Our starting design is a 68-residue minibinder with helix and strand segments, and the prediction finds no reliable way to seat it on its target, a YbjN domain-containing protein from Bradyrhizobium.

The target: MSEIITKLTIEGLRDSFQNVGYRVETLTDPIANTTYLRSATAGLGFEIRPGNQLVGEEQSFVDAALVTTLQVQGELPLDLVNHWNTTRRFGRLQFSQPFLLFCLDVSVAGGVAPNFVRAQIEVWDRLVQELIAYLREELPKIVARNGAAAAPQPGAPAQQPAHEHAAEAGSVPTIQ

The starting binder: MKLYLDDKNRISEYEGKLSEKVLKFIEKFNKDLDEMNKNEDYEYVPIAEYYDEETDSVYFILAMRYKD

Co-folded model of the target and the binder:
Amino acid sequence: MSEIITKLTIEGLRDSFQNVGYRVETLTDPIANTTYLRSATAGLGFEIRPGNQLVGEEQSFVDAALVTTLQVQGELPLDLVNHWNTTRRFGRLQFSQPFLLFCLDVSVAGGVAPNFVRAQIEVWDRLVQELIAYLREELPKIVARNGAAAAPQPGAPAQQPAHEHAAEAGSVPTIQ
Amino acid sequence: MKLYLDDKNRISEYEGKLSEKVLKFIEKFNKDLDEMNKNEDYEYVPIAEYYDEETDSVYFILAMRYKD
Repeated sequence: MSEIITKLTIEGLRDSFQNVGYRVETLTDPIANTTYLRSATAGLGFEIRPGNQLVGEEQSFVDAALVTTLQVQGELPLDLVNHWNTTRRFGRLQFSQPFLLFCLDVSVAGGVAPNFVRAQIEVWDRLVQELIAYLREELPKIVARNGAAAAPQPGAPAQQPAHEHAAEAGSVPTIQ
Repeated sequence: MKLYLDDKNRISEYEGKLSEKVLKFIEKFNKDLDEMNKNEDYEYVPIAEYYDEETDSVYFILAMRYKD
């Protein structure tokens, strides 16, 4: 066996997470008919989803995504998402109502050292903890800043005023 | 914060006068939370929440947590 890792498998990923001490469940997505893994860090759930499959090697892939999906109830200022992405290099934050998605892509394209996956698991654990702290600390600051700079719009869609259609006045503040 | 959670993470109490919008949010939030928490292996818990009285904006961010 080469010391270079050039492919991933669900079993290999499960073993890597289990070796670090994670509880891992193997699940099947009945719509996509794909196998994926579910685990938790800091008590919060995430998924390990296979990425691009290697040609001619069923169940082998060149990358995987670590994804935690949060669900937002209420209005979310989009500045929260943009601020994370402009101030952090790793961990992509995206909002698609009502889901707030946080993702780390792990690729072995081109070959990686044997300890690479374990290192990525440790990075993921730290990123999730940073995200939780970020959401708790920065959300009030962003909301307060936007409230001081913008007119209130909650519960008042743009179509109710006679002379304005400038921005949606729906349940979510516009670009801040 | 003027909204209070019970031991099932429902919004069970509040202080002051809340707008019709926020009252409807509370009803929907509790109903949706009950539906999301039907699974025996995990639950959805608030990890961040915010209510801004000036803009009448409310947010709850829920994450899945394993029950063990």

Every structure and binding outcome here comes from computation, not experiment. We compare each candidate with the parent sequence, meaning the best design so far, and keep its mutations only if it does better.

## Candidate 1: Ile47Leu and Met64Tyr

We begin with Ile47Leu in the binder's third strand and Met64Tyr in its fourth. Without a reliable pose, we cannot say what either original residue touches. The pair comes out behind in the prediction. The binder remains unplaced, so contacts offer no explanation.

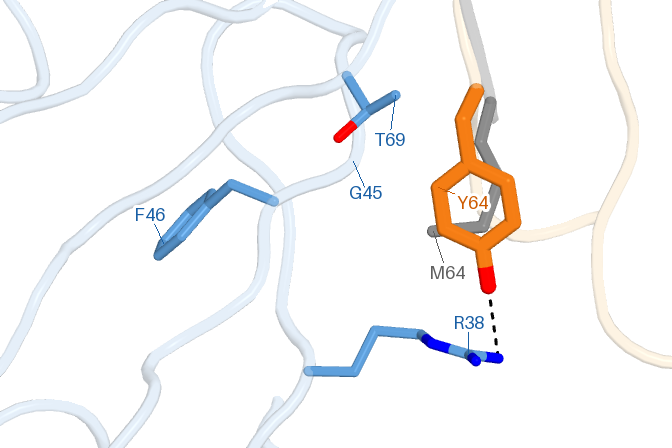
Met64Tyr, with the old side chain gray, the new one orange, and target residues Arg38, Gly45, Phe46 and Thr69 blue. Throughout, dashed lines are the polar contacts of just the one model drawn; the discussion ignores those that don't recur across predictions.

## Candidate 2: Ile61Ser

Next, Ile61Ser trades a hydrophobic side chain in strand 4 for a small polar one. Predicted affinity decreases. There is still no pose to interpret, though losing a good strand former may contribute.

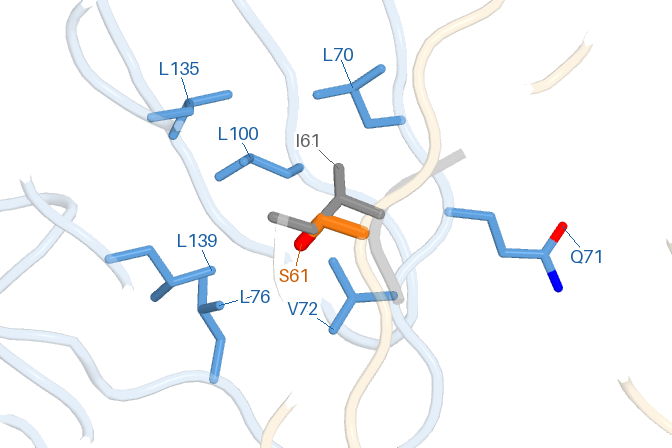
Ile61Ser, with target residues including Leu70, Leu100 and Leu135.

## Candidate 3: Lys21Leu

In the first helix, Lys21Leu removes a positive charge. This is predicted to be damaging, and the placement stays too uncertain to tell us why.

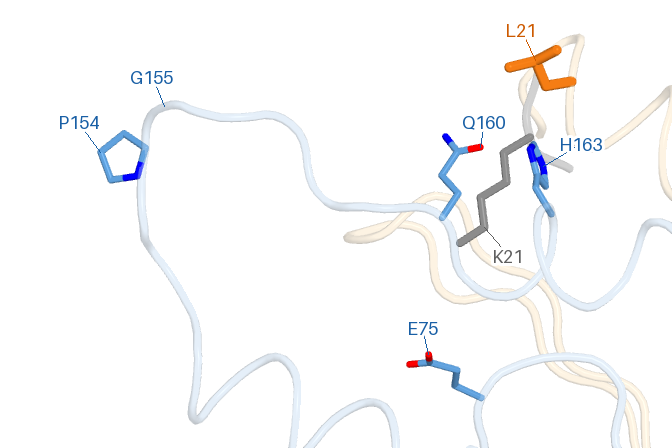
Lys21Leu, with target residues including Glu75, Pro154 and Gln160.

## Candidate 4: Ile47Tyr and Leu62Ser

Ile47Tyr puts an aromatic ring on strand 3, while Leu62Ser makes strand 4 more polar. Together they are predicted to be tolerated, without any gain. With neither design reliably docked, the tie teaches us little.

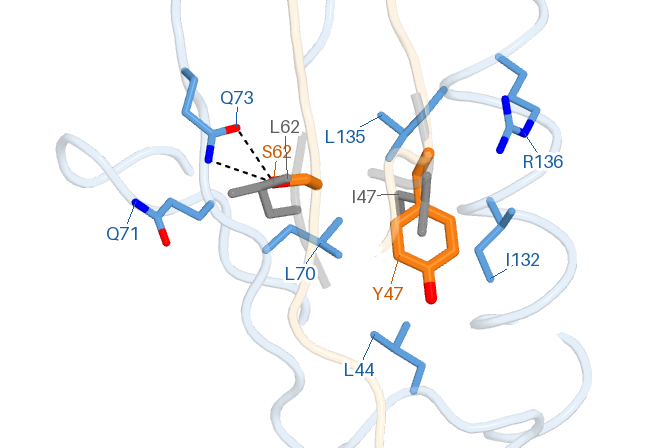
Ile47Tyr and Leu62Ser, with target residues including Leu44, Gln73 and Ile132.

## Candidate 5: Tyr66Phe

What about removing just a hydroxyl from strand 4, with Tyr66Phe? The prediction puts this candidate behind. Its pose is also unsettled, so we cannot blame a particular hydrogen bond.

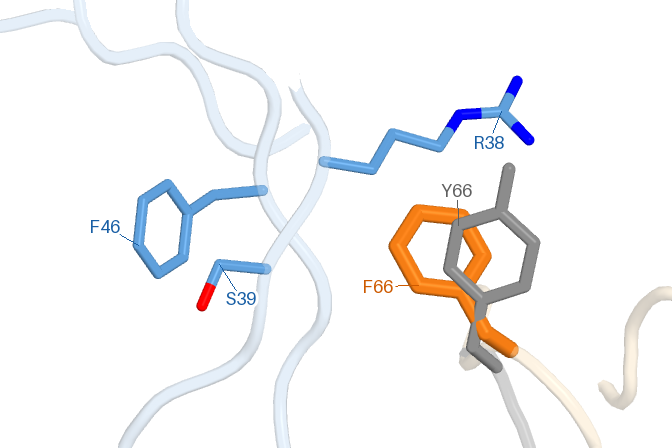
Tyr66Phe, with the old binder laid onto the new pose and target Arg38, Ser39 and Phe46 drawn.

## Candidate 6: Asp56Asn and Ile61Lys

Staying on strand 4, Asp56Asn removes a negative charge and Ile61Lys adds a positive one. The combination is predicted to destabilize the complex. No trustworthy pose emerges to explain it, and the starting design remains our parent sequence.

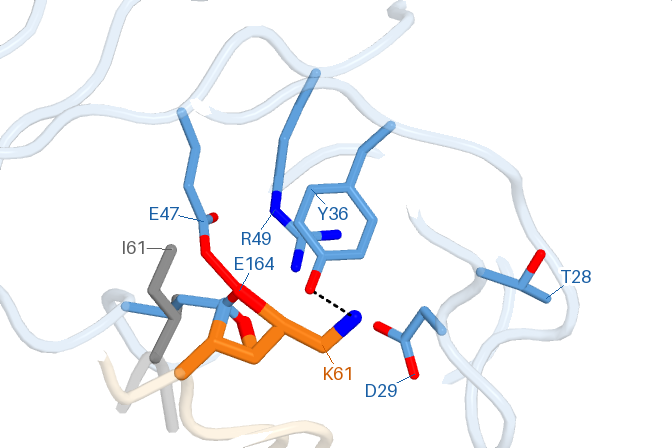
Ile61Lys, with the old binder laid onto the new pose and target residues including Asp29, Tyr36 and Glu47.

## Candidate 7: Tyr59His

On the same strand, Tyr59His replaces a phenol, whose partners are unknown, with a smaller imidazole ring. Predicted affinity increases, and we carry the mutation forward.

Now we have a pose to read. His59 rests against Gly74 and Glu75 in a target loop and hydrogen-bonds to the Glu75 backbone. Perhaps histidine fits where tyrosine's longer, hydroxyl-tipped side chain does not.

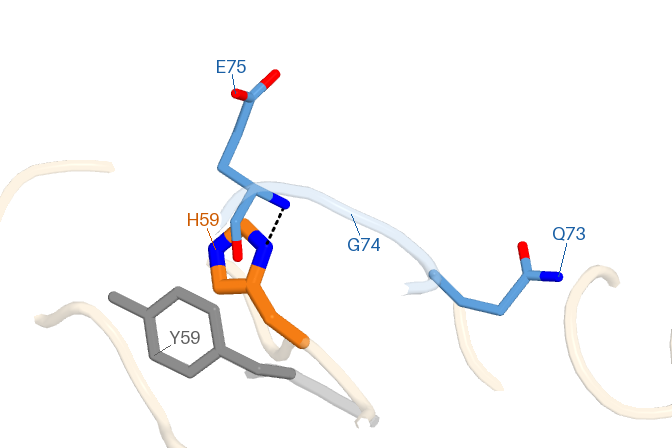
Tyr59His beside target Gln73, Gly74 and Glu75, with the old binder laid onto the new pose.

## Candidate 8: Ala48Val and Met64Lys

Here we have Ala48Val and Met64Lys. Ala48, in strand 3, touches Leu135 and Arg136 on a target helix, while Met64 makes a backbone hydrogen bond with target Gly45. This candidate comes out far ahead in the prediction and becomes the parent sequence.

Both positions keep their partners, but the binder shifts. Its Asp41 gains a salt bridge with target Arg38, while its Tyr50 and Ile61 leave target Pro77 and Leu76, respectively. Valine may fill the space against the helix better, although we cannot separate its contribution from lysine's.

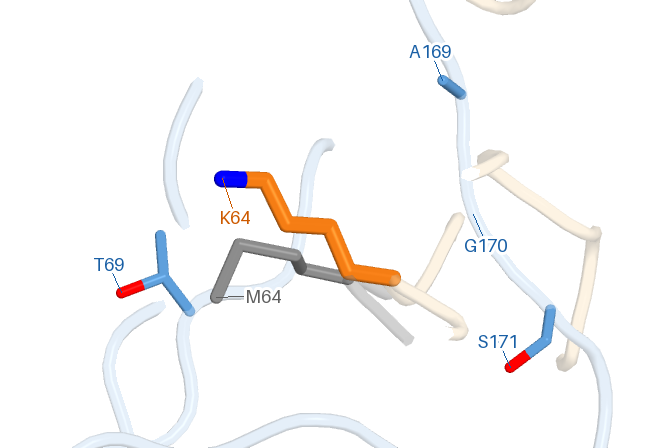
Met64Lys, with target Thr69, Ala169, Gly170 and Ser171.

## Candidate 9: Leu23Glu and Lys64Met

Leu23Glu puts a charge at a helix position with no lasting target contact, and Lys64Met restores methionine where the backbone pairs with target Gly45. Predicted affinity decreases sharply.

Met64 keeps that bond and also leans on Gly45. The pose moves, binder Tyr66 slides from target Gly45 to Ala40, and binder Asp41 and Asp68 lose their salt bridges to target Arg38 and Arg23. Lys64 may therefore favor the pose that allows the Asp41 bridge, but Glu23 could equally be disturbing the binder's fold.

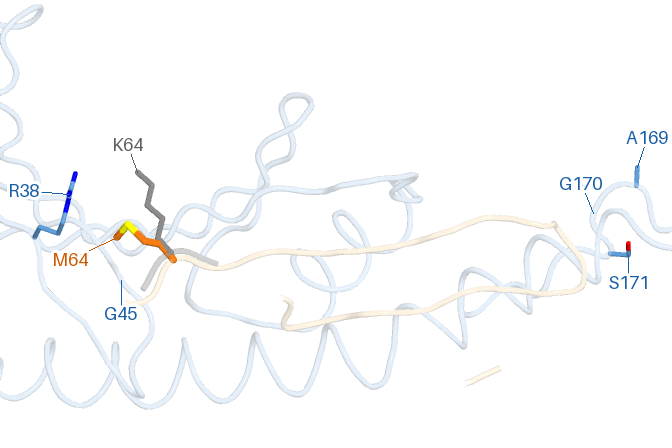
Lys64Met, with target residues including Arg38 and Gly45.

## Candidate 10: Ile47Val and Ala63Gly

Ile47Val and Ala63Gly each remove a carbon. Ile47 touches target Leu70 and has a backbone hydrogen bond to Arg136; Ala63, in strand 4, sits against target Leu44. The pair is predicted to stabilize the complex, so both join the parent sequence.

The binder resettles. Val47 keeps the hydrogen bond and now meets target Leu44 and Ile132, while Gly63 only grazes Leu44 and Leu70. Binder Val48 reaches target Leu139 and binder Ile61 reaches Leu100, though the Asp68 salt bridge goes. Less bulk probably lets the neighboring side chains nestle into this hydrophobic patch.

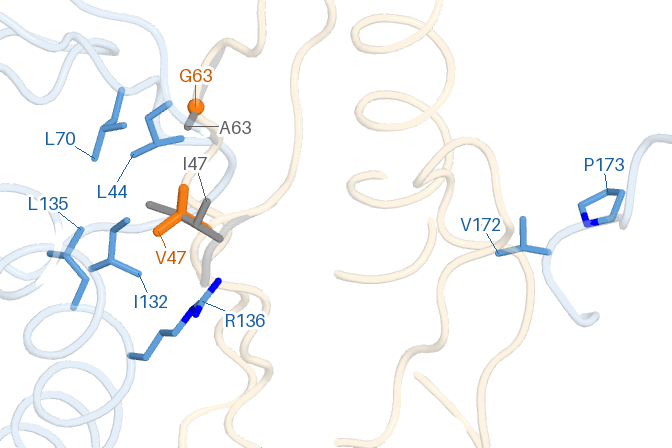
Ile47Val and Ala63Gly, with target residues including Leu44, Leu70, Ile132 and Arg136.

## Candidate 11: Ile61Asp

Ile61Asp changes a residue that lies against target Leu70, Leu100 and Leu135. It is predicted to be severely damaging. The binder no longer docks reliably, most likely because burying a carboxylate among leucines strips away its water and offers nothing in return.

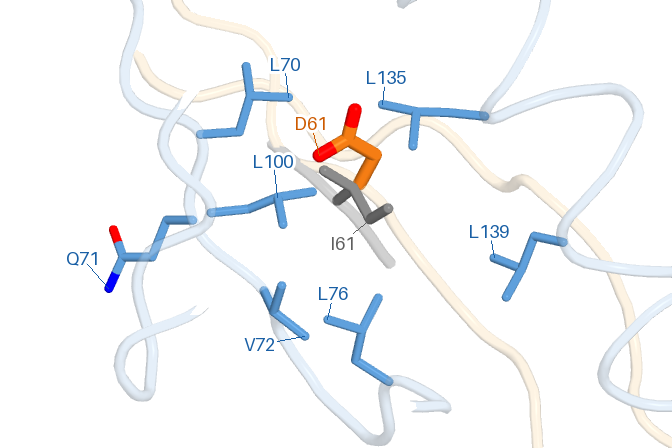
Ile61Asp laid onto the earlier design's pose, with target residues including Leu70, Leu100 and Leu135.

## Candidate 12: Asp32Pro and Leu62Ser

Now consider Asp32Pro with Leu62Ser. Asp32, in the first helix, just brushes target Gln73. Leu62 lies against that glutamine and pairs its backbone with target Gln71. The candidate falls far behind in the prediction.

Pro32 skims both glutamines, and Ser62 keeps the backbone bond but loses the packing. As the pose shifts, binder Lys21 loses its salt bridge with target Glu75, and binder Tyr66 leaves Ser39. Proline may distort the helix, serine may be too small to cover Gln73, or both.

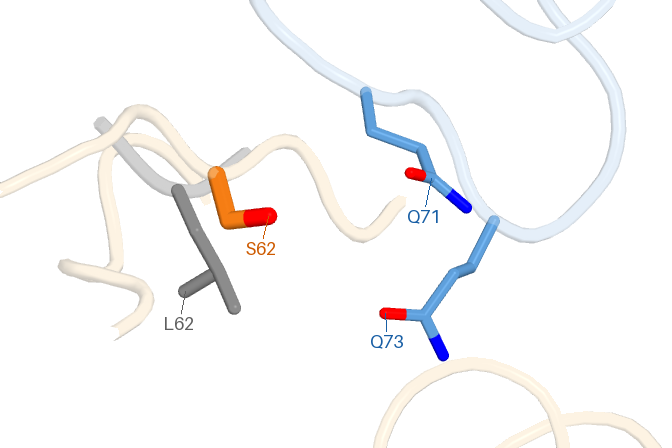
Leu62Ser, with target Gln71 and Gln73.

## Candidate 13: Asp41Glu and Gly63Ala

Asp41Glu lengthens a loop residue that bridges to target Arg38, near the like charge of target Glu25. Gly63Ala restores a methyl where glycine scarcely reaches target Leu44 and Leu70. Together they are predicted to destabilize the complex.

Glu41 retains the salt bridge, and Ala63 makes only glancing contact. But notice that Val48 and Ile61 lose target Leu139 and Leu100, the very contacts gained in candidate 10. That suggests the methyl holds the sheet away, although Glu41 may share responsibility.

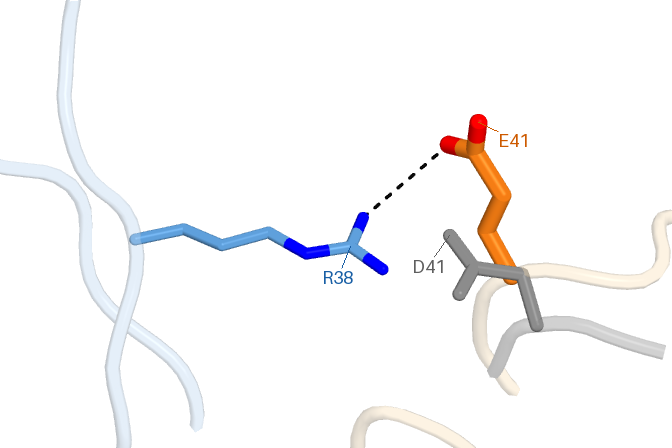
Asp41Glu, with target Arg38.

## Candidate 14: Val48Leu and Ile61Ser

Val48Leu enlarges a side chain touching target Leu135, Arg136 and Leu139, while Ile61Ser shrinks the one among Leu70, Leu100 and Leu135. We see a large decrease in predicted affinity, and the pose becomes unreliable. Losing isoleucine's hydrophobic surface is the likely cause, since Ile61Ser alone also falls behind in candidate 2, but Leu48 might add crowding.

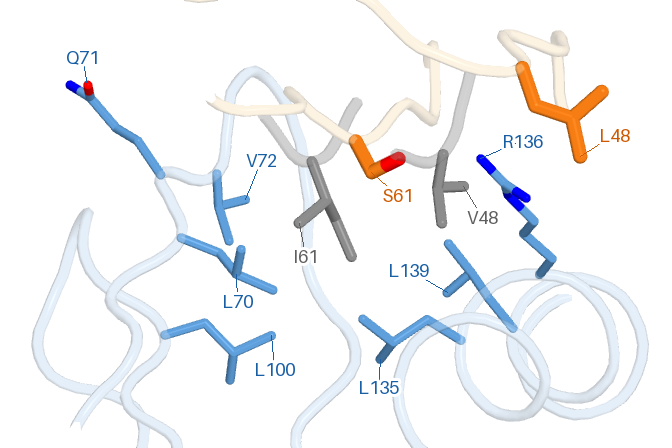
Ile61Ser and Val48Leu laid onto the earlier design's pose, with target residues including Leu70, Leu100, Leu135 and Leu139.

## Candidate 15: His59Phe and Leu62Phe

His59Phe and Leu62Phe put phenyl rings on strand 4. His59 hydrogen-bonds to the target's Glu75 backbone and touches Glu75, Leu139 and Val143; Leu62 bonds to Gln71 and rests on Gln73. Predicted affinity is essentially unchanged, so the parent sequence stays.

Phe59 gives up the hydrogen bond but contacts target Gly74, Pro77, Leu139 and Val143, and Phe62 preserves leucine's interactions. Binder Met36 and Tyr44 gain target Gln71, and Ile61 gains Val72. Meanwhile, the Lys21 salt bridge disappears, and binder Val47 and Asp52 leave target Leu44 and Val143. The gains plausibly offset the losses.

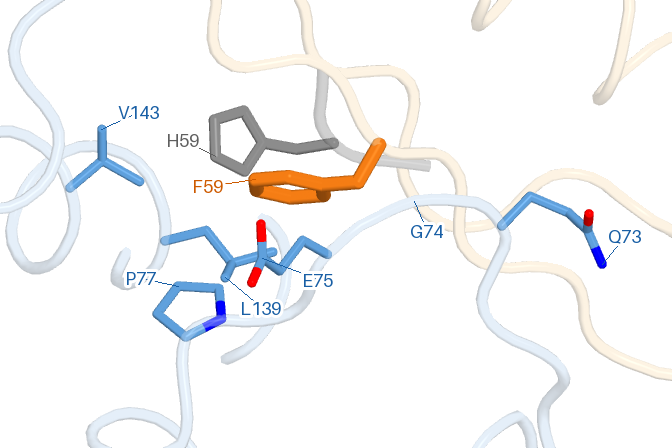
His59Phe, with the old binder laid onto the new pose and target residues including Gly74, Glu75, Pro77 and Val143.

## What this target wants

The best design is candidate 10, which carries Ile47Val, Ala48Val, Tyr59His, Ala63Gly and Met64Lys. It comes out far ahead of the start in the prediction, with a confidently modelled interface.

Its sequence: MKLYLDDKNRISEYEGKLSEKVLKFIEKFNKDLDEMNKNEDYEYVPVVEYYDEETDSVHFILGKRYKD

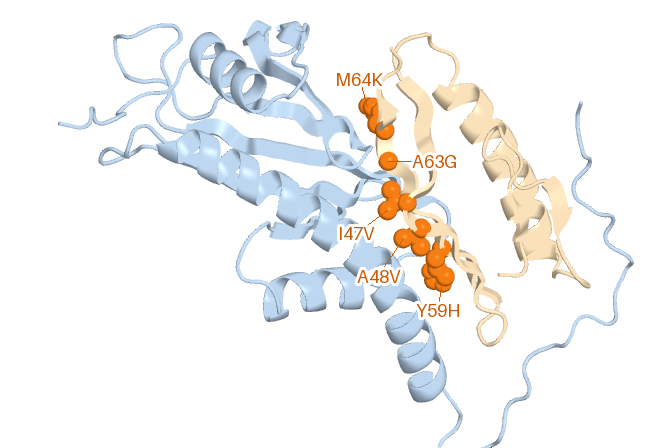
The whole final complex, with the target pale blue, the binder pale orange, and side chains that differ from the start as orange spheres.

The predictions favor a binder strand that pairs backbone to backbone with the target: Val58, Phe60, Leu62 and Lys64 bond to target Glu75, Gln73, Gln71 and Gly45, respectively. Alongside it, they favor compact hydrophobic residues, with Ile61 among the target's leucines, valines at 47 and 48 against its helix, and glycine at 63 apparently making room.

Around that core, binder position 59 does better with histidine than tyrosine, and position 62 seems to suit a large hydrophobic side chain over target Gln73. Phenylalanines at both are tolerated together. Binder Lys21 and Asp41 complement target Glu75 and Arg38, and Tyr66 rests against target Arg38, Ser39 and Gly45.

The predictions argue against Lys21Leu and Tyr66Phe and, on less certain evidence from paired mutations, against glutamate at 23, proline at 32, alanine at 63 and methionine at 64. Their most consistent warning is to keep polar and charged side chains out of binder position 61.